The target is a copper chaperone from Agromyces atrinae: MTERPTLPMASGGGCACCATDSASTPATTTDAAVATTVGVTGMTCENCVKHVTEELEGIAGVEGVDIELVVGGTSTVTIASADVISEGDIAAAIAEAGYEVAPV

The starting binder is a nanobody (VHH) of 119 residues: QVQLVESGGGLVQAGGSLRLSCAASGSISDVLNTGWYRQAPGKQRELVATINKRGSIYYADSVKGRFTISRDNAKNTVYLQMNSLKPEDTAVYYCRHRMWDGYYSVDYWGQGTQVTVSS

Computed backbone of the complex, before any changes:
């Protein structure tokens, strides 16, 4: 079996922001009560990422949006929020930005 | 190059009021979201209130109706008006700006201000 774990903490790419914010522990991902992951198709560049981020952050209770862009495929959008955000609100925000929700 | 400074904390009796300020300085650009968080001793940090770029506001249920978040863009300052304070509101209060840096969003946190509510 040559399978790598989905996201090992040993990967340095995920910790850059933690190191720069001078936090003694990288616990910022646990501050939000809810984390929601959705797929989005149709994004092609940084402006697409910014538009989707802005639309999702426009939903009350969203604390942050992180997007892993996959050009030509399904990009992964992670939404940190205080409460559960309805799938309808998420889909509406993504549609306002001009894209579509897809299964991850 | 962004610095956040909280102020307005202190000791207050139950039922009293305090107004927290979060002043931002430095290279302030696309602020997507500003939030007030608090952390009581021995507990995890929790969200108190947010105000986003579009002016939409969220309050945690525990503070709804008592706390009011507001923003003064001319002063790059976000406020938290805390009324009808309770001993359970005792915590260190932090502000956070989430800003677009051109590639992804980045969080900036203040150092925190102590709020103590005596019974």

The site is largely acidic. A target helix presents E46, K50, E54, E55 and E57, then turns through G58 to V62 into a strand carrying E63, G64 and V65. Numbering runs sequentially along each chain and follows no antibody scheme. Every structure and outcome described here is computed, and none is an experimental result.

The starting binder meets this surface with basic side chains: K53 pairs with target E54, R54 with target E55, and R98 with target E57 and D66. Its N33, N52, R96 and S105 form hydrogen bonds to the target's backbone. Around them, binder W100 and Y103 lie against the helix, Y58 covers target G61 and A82, and framework residues Y37 and L47 meet target E63. Each mutant carries one or more swaps in the binder and is judged against its parent, the best design up to that point.

D30P+R54G is a probable impairment on this target, and a large one. In the parent, CDR1 residue D30 forms a salt bridge with target K50 while sitting near the like charge of target E54, and R54 in CDR2 pairs with target E55. Neither replacement can form a salt bridge, and both alter backbone flexibility. The mutant cannot be placed reliably on the target, and the blame cannot be divided between the swaps.

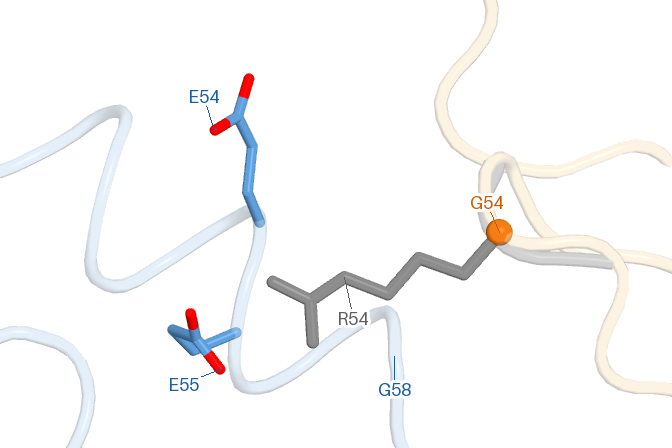
R54G is laid onto the parent's pose, with the old side chain gray, the new residue orange and target E54, E55 and G58 blue. Here and below, any dashes link polar atoms that lie close in one sampled model; the description keeps to bonds found in a majority of the models.

Against the parent, N52S+R98K is predicted to leave binding about the same. Serine in CDR2 gives up the hydrogen bonds from N52 to the backbone of target E57 and G58, and simply rests against G58. Lysine in CDR3 touches target E57 and G64 without the arginine's salt bridges. The binder shifts, and new hydrogen bonds from its N33 to target E57 and its S56 to target G58 may compensate. The parent stays.

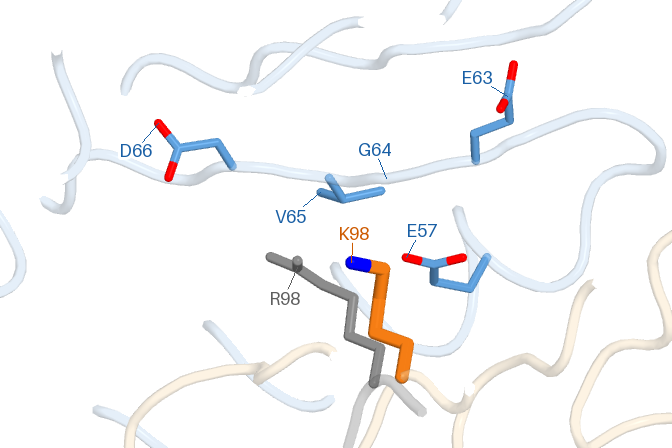
R98K is shown with target E57 and E63 to D66.

Y104I is probably a neutral change. Neither tyrosine nor isoleucine at this CDR3 position holds a steady contact with the target, which may explain the tolerance. The pose does move, and binder R98 loses its salt bridge to target D66 at no evident cost. The mutant is set aside.

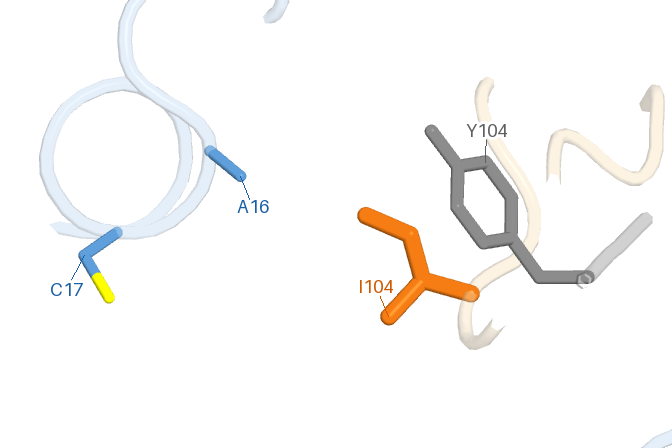
Y104I is shown with target A16 and C17.

The Y104I+S105A mutant is expected to gain affinity for the target. Alanine removes the hydrogen bond from S105 to the backbone of target V65, and neither new residue makes a lasting contact. As the binder resettles, its N33 trades the backbone of target V62 for that of E63 and also bonds to target E57, while its R54 comes against target G58. Binder D30 loses its bridge to target K50, and binder Y58 its hydrogen bond to target D83. Since Y104I alone is neutral, the gain appears to need S105A, perhaps acting through the altered seating. Both swaps are carried forward.

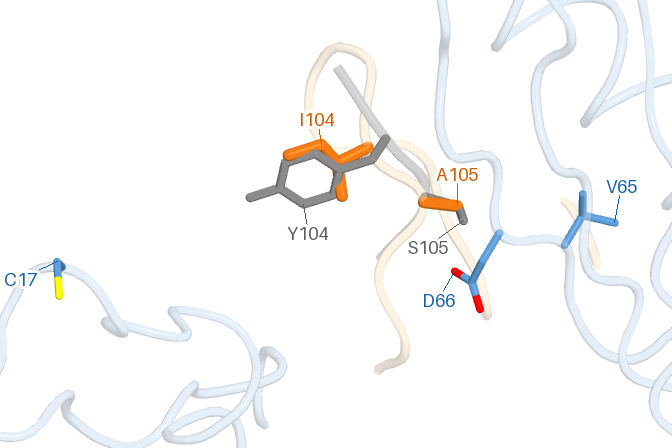
Y104I+S105A is shown with target C17, V65 and D66.

For S56T+R98S, the probable result is a severe impairment. In the new parent, S56 in CDR2 rests on target A60, while R98 bridges to target E57, lies over G64 and bonds to the backbone of V65. Serine has neither the reach nor the charge for that work, and threonine adds a branch near the target's turn. No dependable pose emerges, and either swap could contribute.

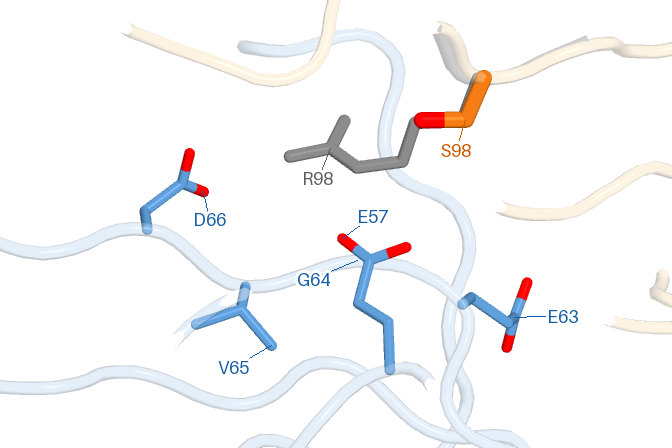
R98S is laid onto the parent's pose beside target E57 and E63 to D66.

Compared with the parent, R98F is predicted to make a far poorer binder. This swap isolates position 98. Phenylalanine retains bulk but can supply neither the salt bridge to target E57 nor the hydrogen bond to target V65, and the mutant's placement becomes uncertain. Size alone does not seem to satisfy this polar patch.

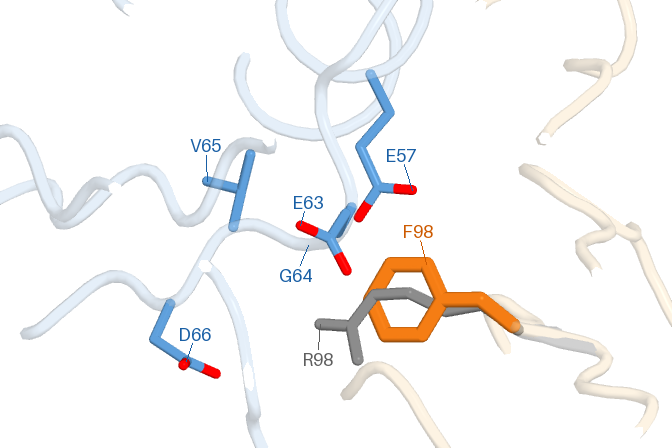
R98F is laid onto the parent's pose beside target E57 and E63 to D66.

T50I probably gives a better binder. The threonine in CDR2 only grazes target G61, whereas isoleucine sits against target E63, a residue already met by binder Y37 and L47. Glutamate has nonpolar methylene groups behind its charged tip, so a larger hydrophobic neighbour plausibly improves the fit there. T50I joins the parent.

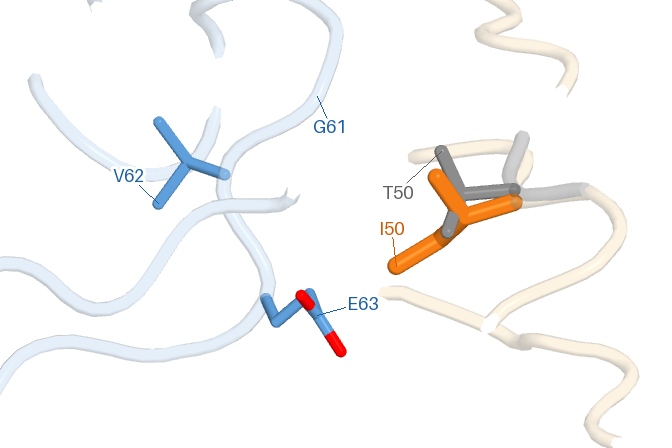
T50I is shown with target G61, V62 and E63.

The Y58F+Y103H mutant is expected to lose much of its affinity. Binder Y58 lies across target G61, A82 and D83, while Y103 in CDR3 covers target E46, N47 and K50 and forms a hydrogen bond with N47. One swap removes a hydroxyl and the other installs a smaller, more polar ring. Although both keep an aromatic side chain, together they leave no convincing complex, and their separate costs are unknown.

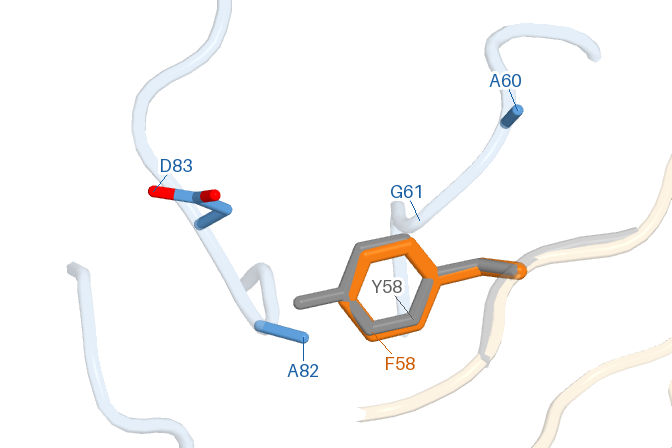
Y58F is laid onto the parent's pose beside target A60, G61, A82 and D83.

L32G+R98P brings a large probable impairment. In CDR1, L32 leans on target E54 and E57, and glycine has no side chain to offer them. Proline removes the grip of R98 on target E57 and V65 and also constrains the CDR3 backbone. The lack of a reliable pose fits the earlier sensitivity of position 98, so it says little about L32 alone.

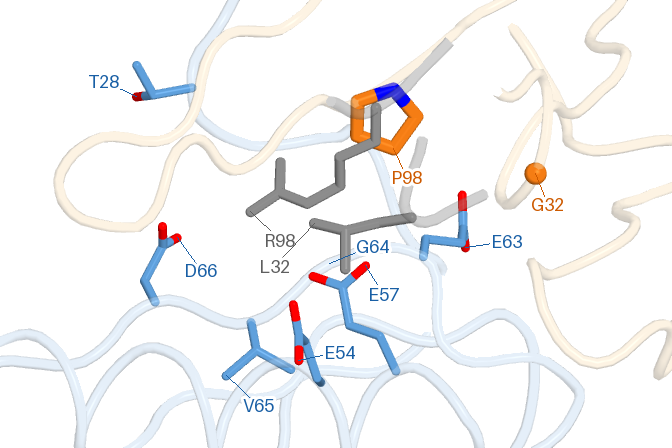
L32G+R98P is laid onto the parent's pose near target E54, E57, G64 and V65.

Relative to the parent, L32Q+N33K is predicted to bind far more weakly. Glutamine puts a polar amide where leucine meets the target helix. Lysine replaces a short side chain that bonds to both target E57 and the backbone of E63. Added positive charge might seem suited to an acidic site, yet the mutant has no well-defined placement. Local fit in CDR1 may matter more than net charge.

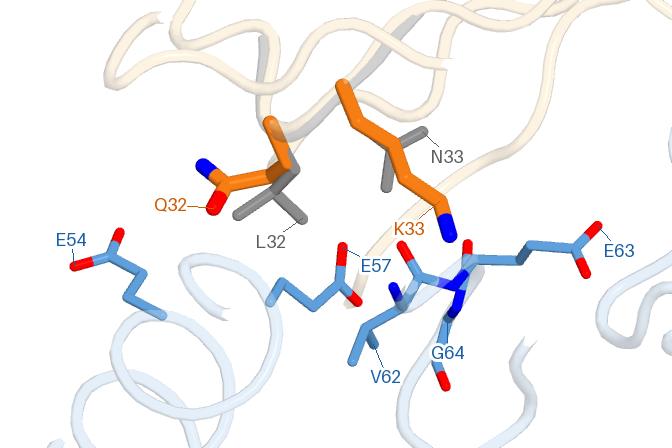
L32Q+N33K is laid onto the parent's pose near target E54, E57, V62 and E63.

L32I+R54K probably makes a worse binder. Isoleucine keeps the contact with target E57 but loses that with E54. Lysine preserves the salt bridge to target E55, but not the arginine's close fit against E55 and G58. Each swap retains its chemical class while giving up some contact, which suggests that shape matters at one or both positions.

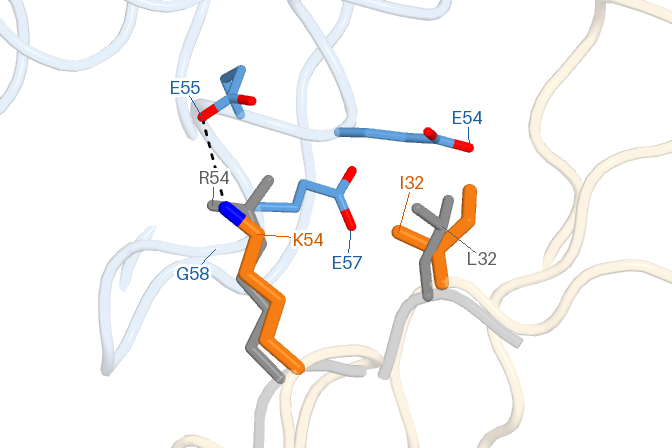
L32I+R54K is shown with target E54, E55, E57 and G58.

The N52I+Y58M mutant is expected to lose affinity sharply. The amide of N52 bonds to the backbone of target E57 and G58, at the end of a helix, where carbonyl groups commonly lack partners. An isoleucine side chain cannot do this, and methionine replaces the flat ring of Y58 with a flexible chain. Either loss could explain why no trustworthy pose is found.

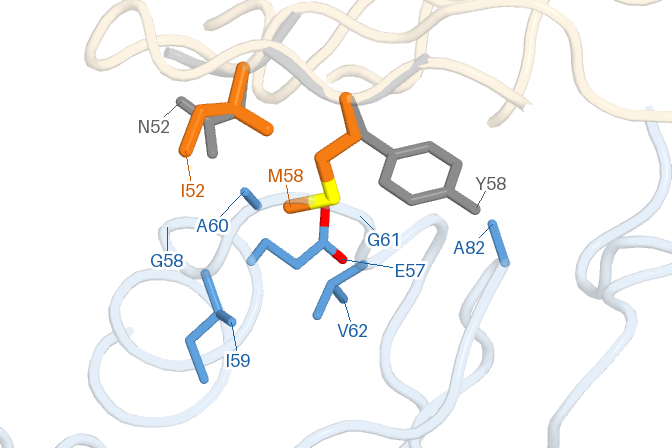
N52I+Y58M is laid onto the parent's pose beside target E57 to V62 and A82.

V31I is a probable wash. Although it lies between the binder's D30 and L32, this position makes no persistent contact as either valine or isoleucine. The extra carbon apparently has nothing to engage, and the parent keeps its valine.

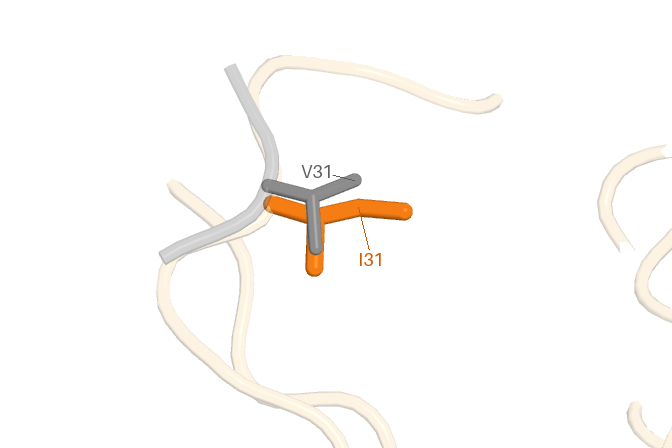
V31I is shown with no target residue close enough to be drawn.

Against the parent, D107A is predicted to leave binding essentially unchanged. The aspartate in CDR3 only brushes target T29, and alanine makes no steady contact. Binder R98 settles more closely on target E57, without a clear benefit. The carboxylate at 107 seems dispensable, but the swap is not kept.

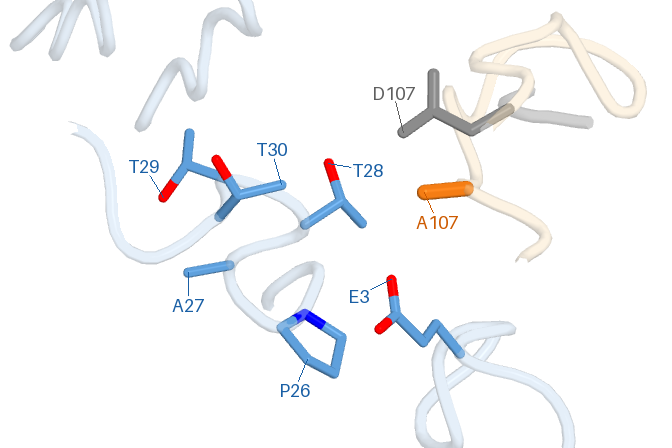
D107A is shown with target E3 and P26 to T30.

G102D probably yields a much worse binder. This CDR3 glycine has only a glancing contact with target K50, so lost contacts do not explain why the mutant cannot be placed with confidence. The new carboxylate may be repelled by nearby target E46, or the loop may need a backbone conformation that favors glycine.

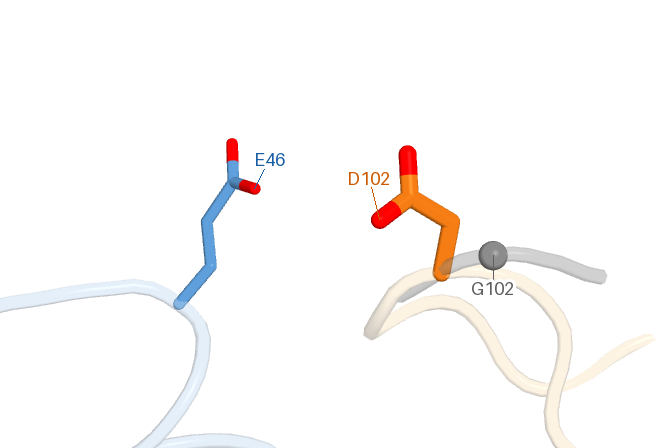
G102D is laid onto the parent's pose beside target E46.

The N52S+R98K mutant, now made from the current parent, is expected to suffer a large loss of affinity. The swaps again remove the amide that bonds to the backbone of target E57 and G58, and the arginine that here links target E57 and V65. This pair is neutral in the starting design, but now gives no credible pose. The parent has since acquired T50I, Y104I and S105A, which may rule out the earlier compensating shift. Tolerance for a swap can depend on the background.

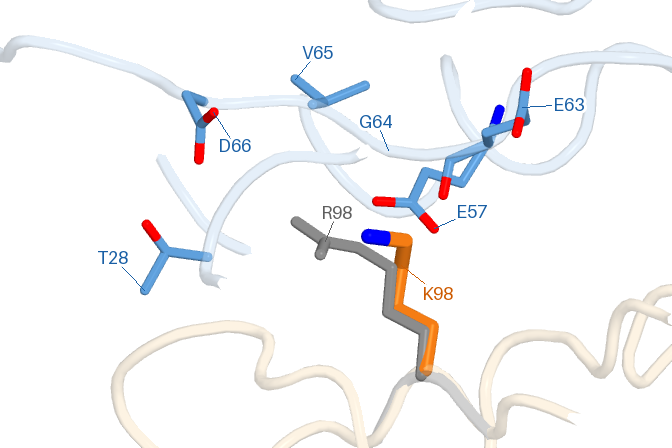
R98K is laid onto the parent's pose near target T28, E57 and E63 to D66.

R54Q is a probable impairment, and a severe one. Arginine pairs with target E55 and lies against both E55 and G58. Glutamine is long and polar but uncharged, and the mutant has no settled placement. Because the lysine in L32I+R54K keeps the bridge and that mutant suffers less, positive charge appears to be a central requirement here.

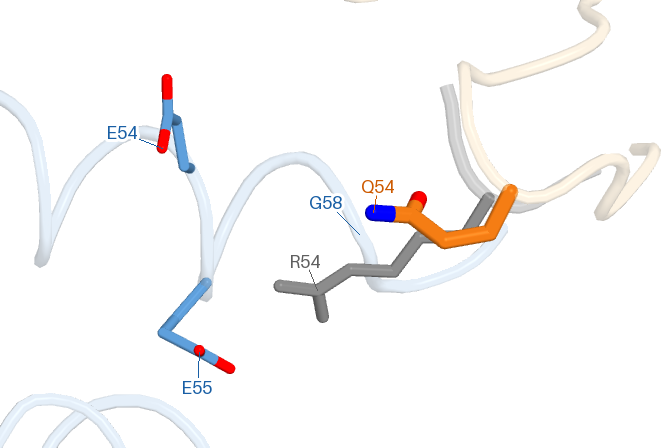
R54Q is laid onto the parent's pose beside target E54, E55 and G58.

Compared with the parent, R98D is predicted to bind far more poorly. A short acidic side chain replaces the one that reaches target E57 and the backbone of V65, presumably turning attraction to E57 into repulsion. As with the other replacements of R98 in the improved parents, no reliable complex results.

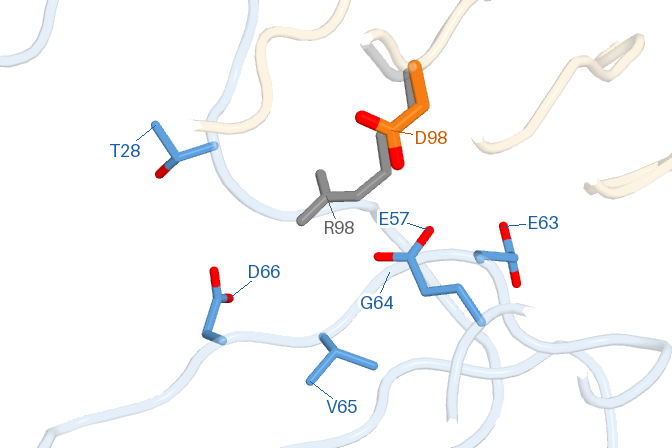
R98D is laid onto the parent's pose near target T28, E57 and E63 to D66.

D101E+D107N probably produces a better binder. Position 101 in CDR3 has no steady contact before or after. At 107, a faint touch on target T29 gives way to a hydrogen bond with target T28, and binder R98 draws closer against target E57. D107A also removes the charge and brings that R98 contact without a gain, so the new hydrogen bond is a plausible cause, although a contribution from D101E cannot be excluded. Both swaps are kept.

The best design overall is therefore T50I+D101E+Y104I+S105A+D107N. It is predicted to bind far better than the start, with moderate confidence in the modelled interface. Its sequence is given after these swaps are combined.

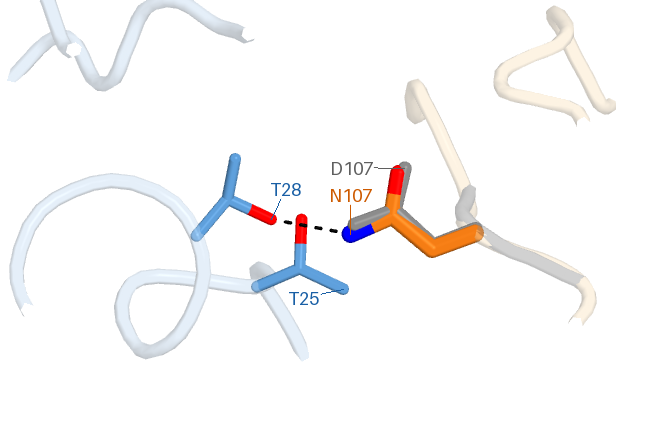
D107N is shown with target T25 and T28, with the old binder laid onto the new pose.

The final sequence is: QVQLVESGGGLVQAGGSLRLSCAASGSISDVLNTGWYRQAPGKQRELVAIINKRGSIYYADSVKGRFTISRDNAKNTVYLQMNSLKPEDTAVYYCRHRMWEGYIAVNYWGQGTQVTVSS

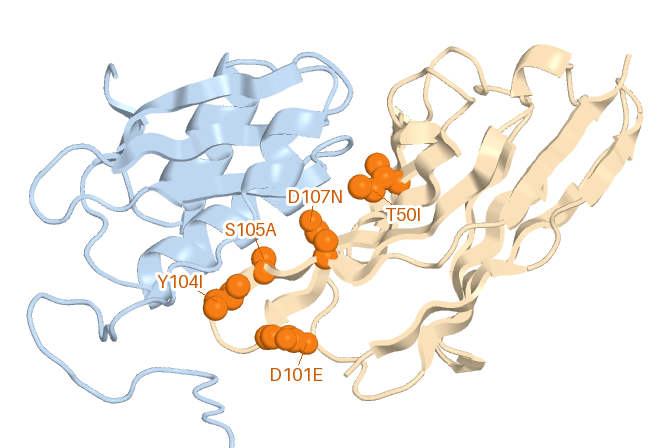
The whole final complex shows the target in pale blue, the binder in pale orange and the side chains that differ from the start as orange spheres.

For this target, the predictions favor a binder that places positive charge precisely against the acidic helix. The clearest cases are arginine at binder position 54, facing target E55, and arginine at 98, spanning target E57 and the backbone of V65. They also favor keeping the binder's short amides N33 and N52 against the target's backbone, L32 against the helix, and Y58 and Y103 on the flanks, although the evidence for these comes from paired swaps. Binder K53, R96 and W100 contact the target too, but are untested.

Around this core, the predictions favor hydrophobic isoleucine at binder position 50 beside target E63, and a small alanine at 105 alongside I104. In the final complex, the backbone of that alanine bonds to target T25. At 107 they favor a neutral amide that reaches target T28, tested only together with binder E101. They disfavor removing the charge at 54, removing or reversing it at 98, putting aspartate in place of G102, and assuming that a conservative swap tolerated in one parent will be tolerated in the next.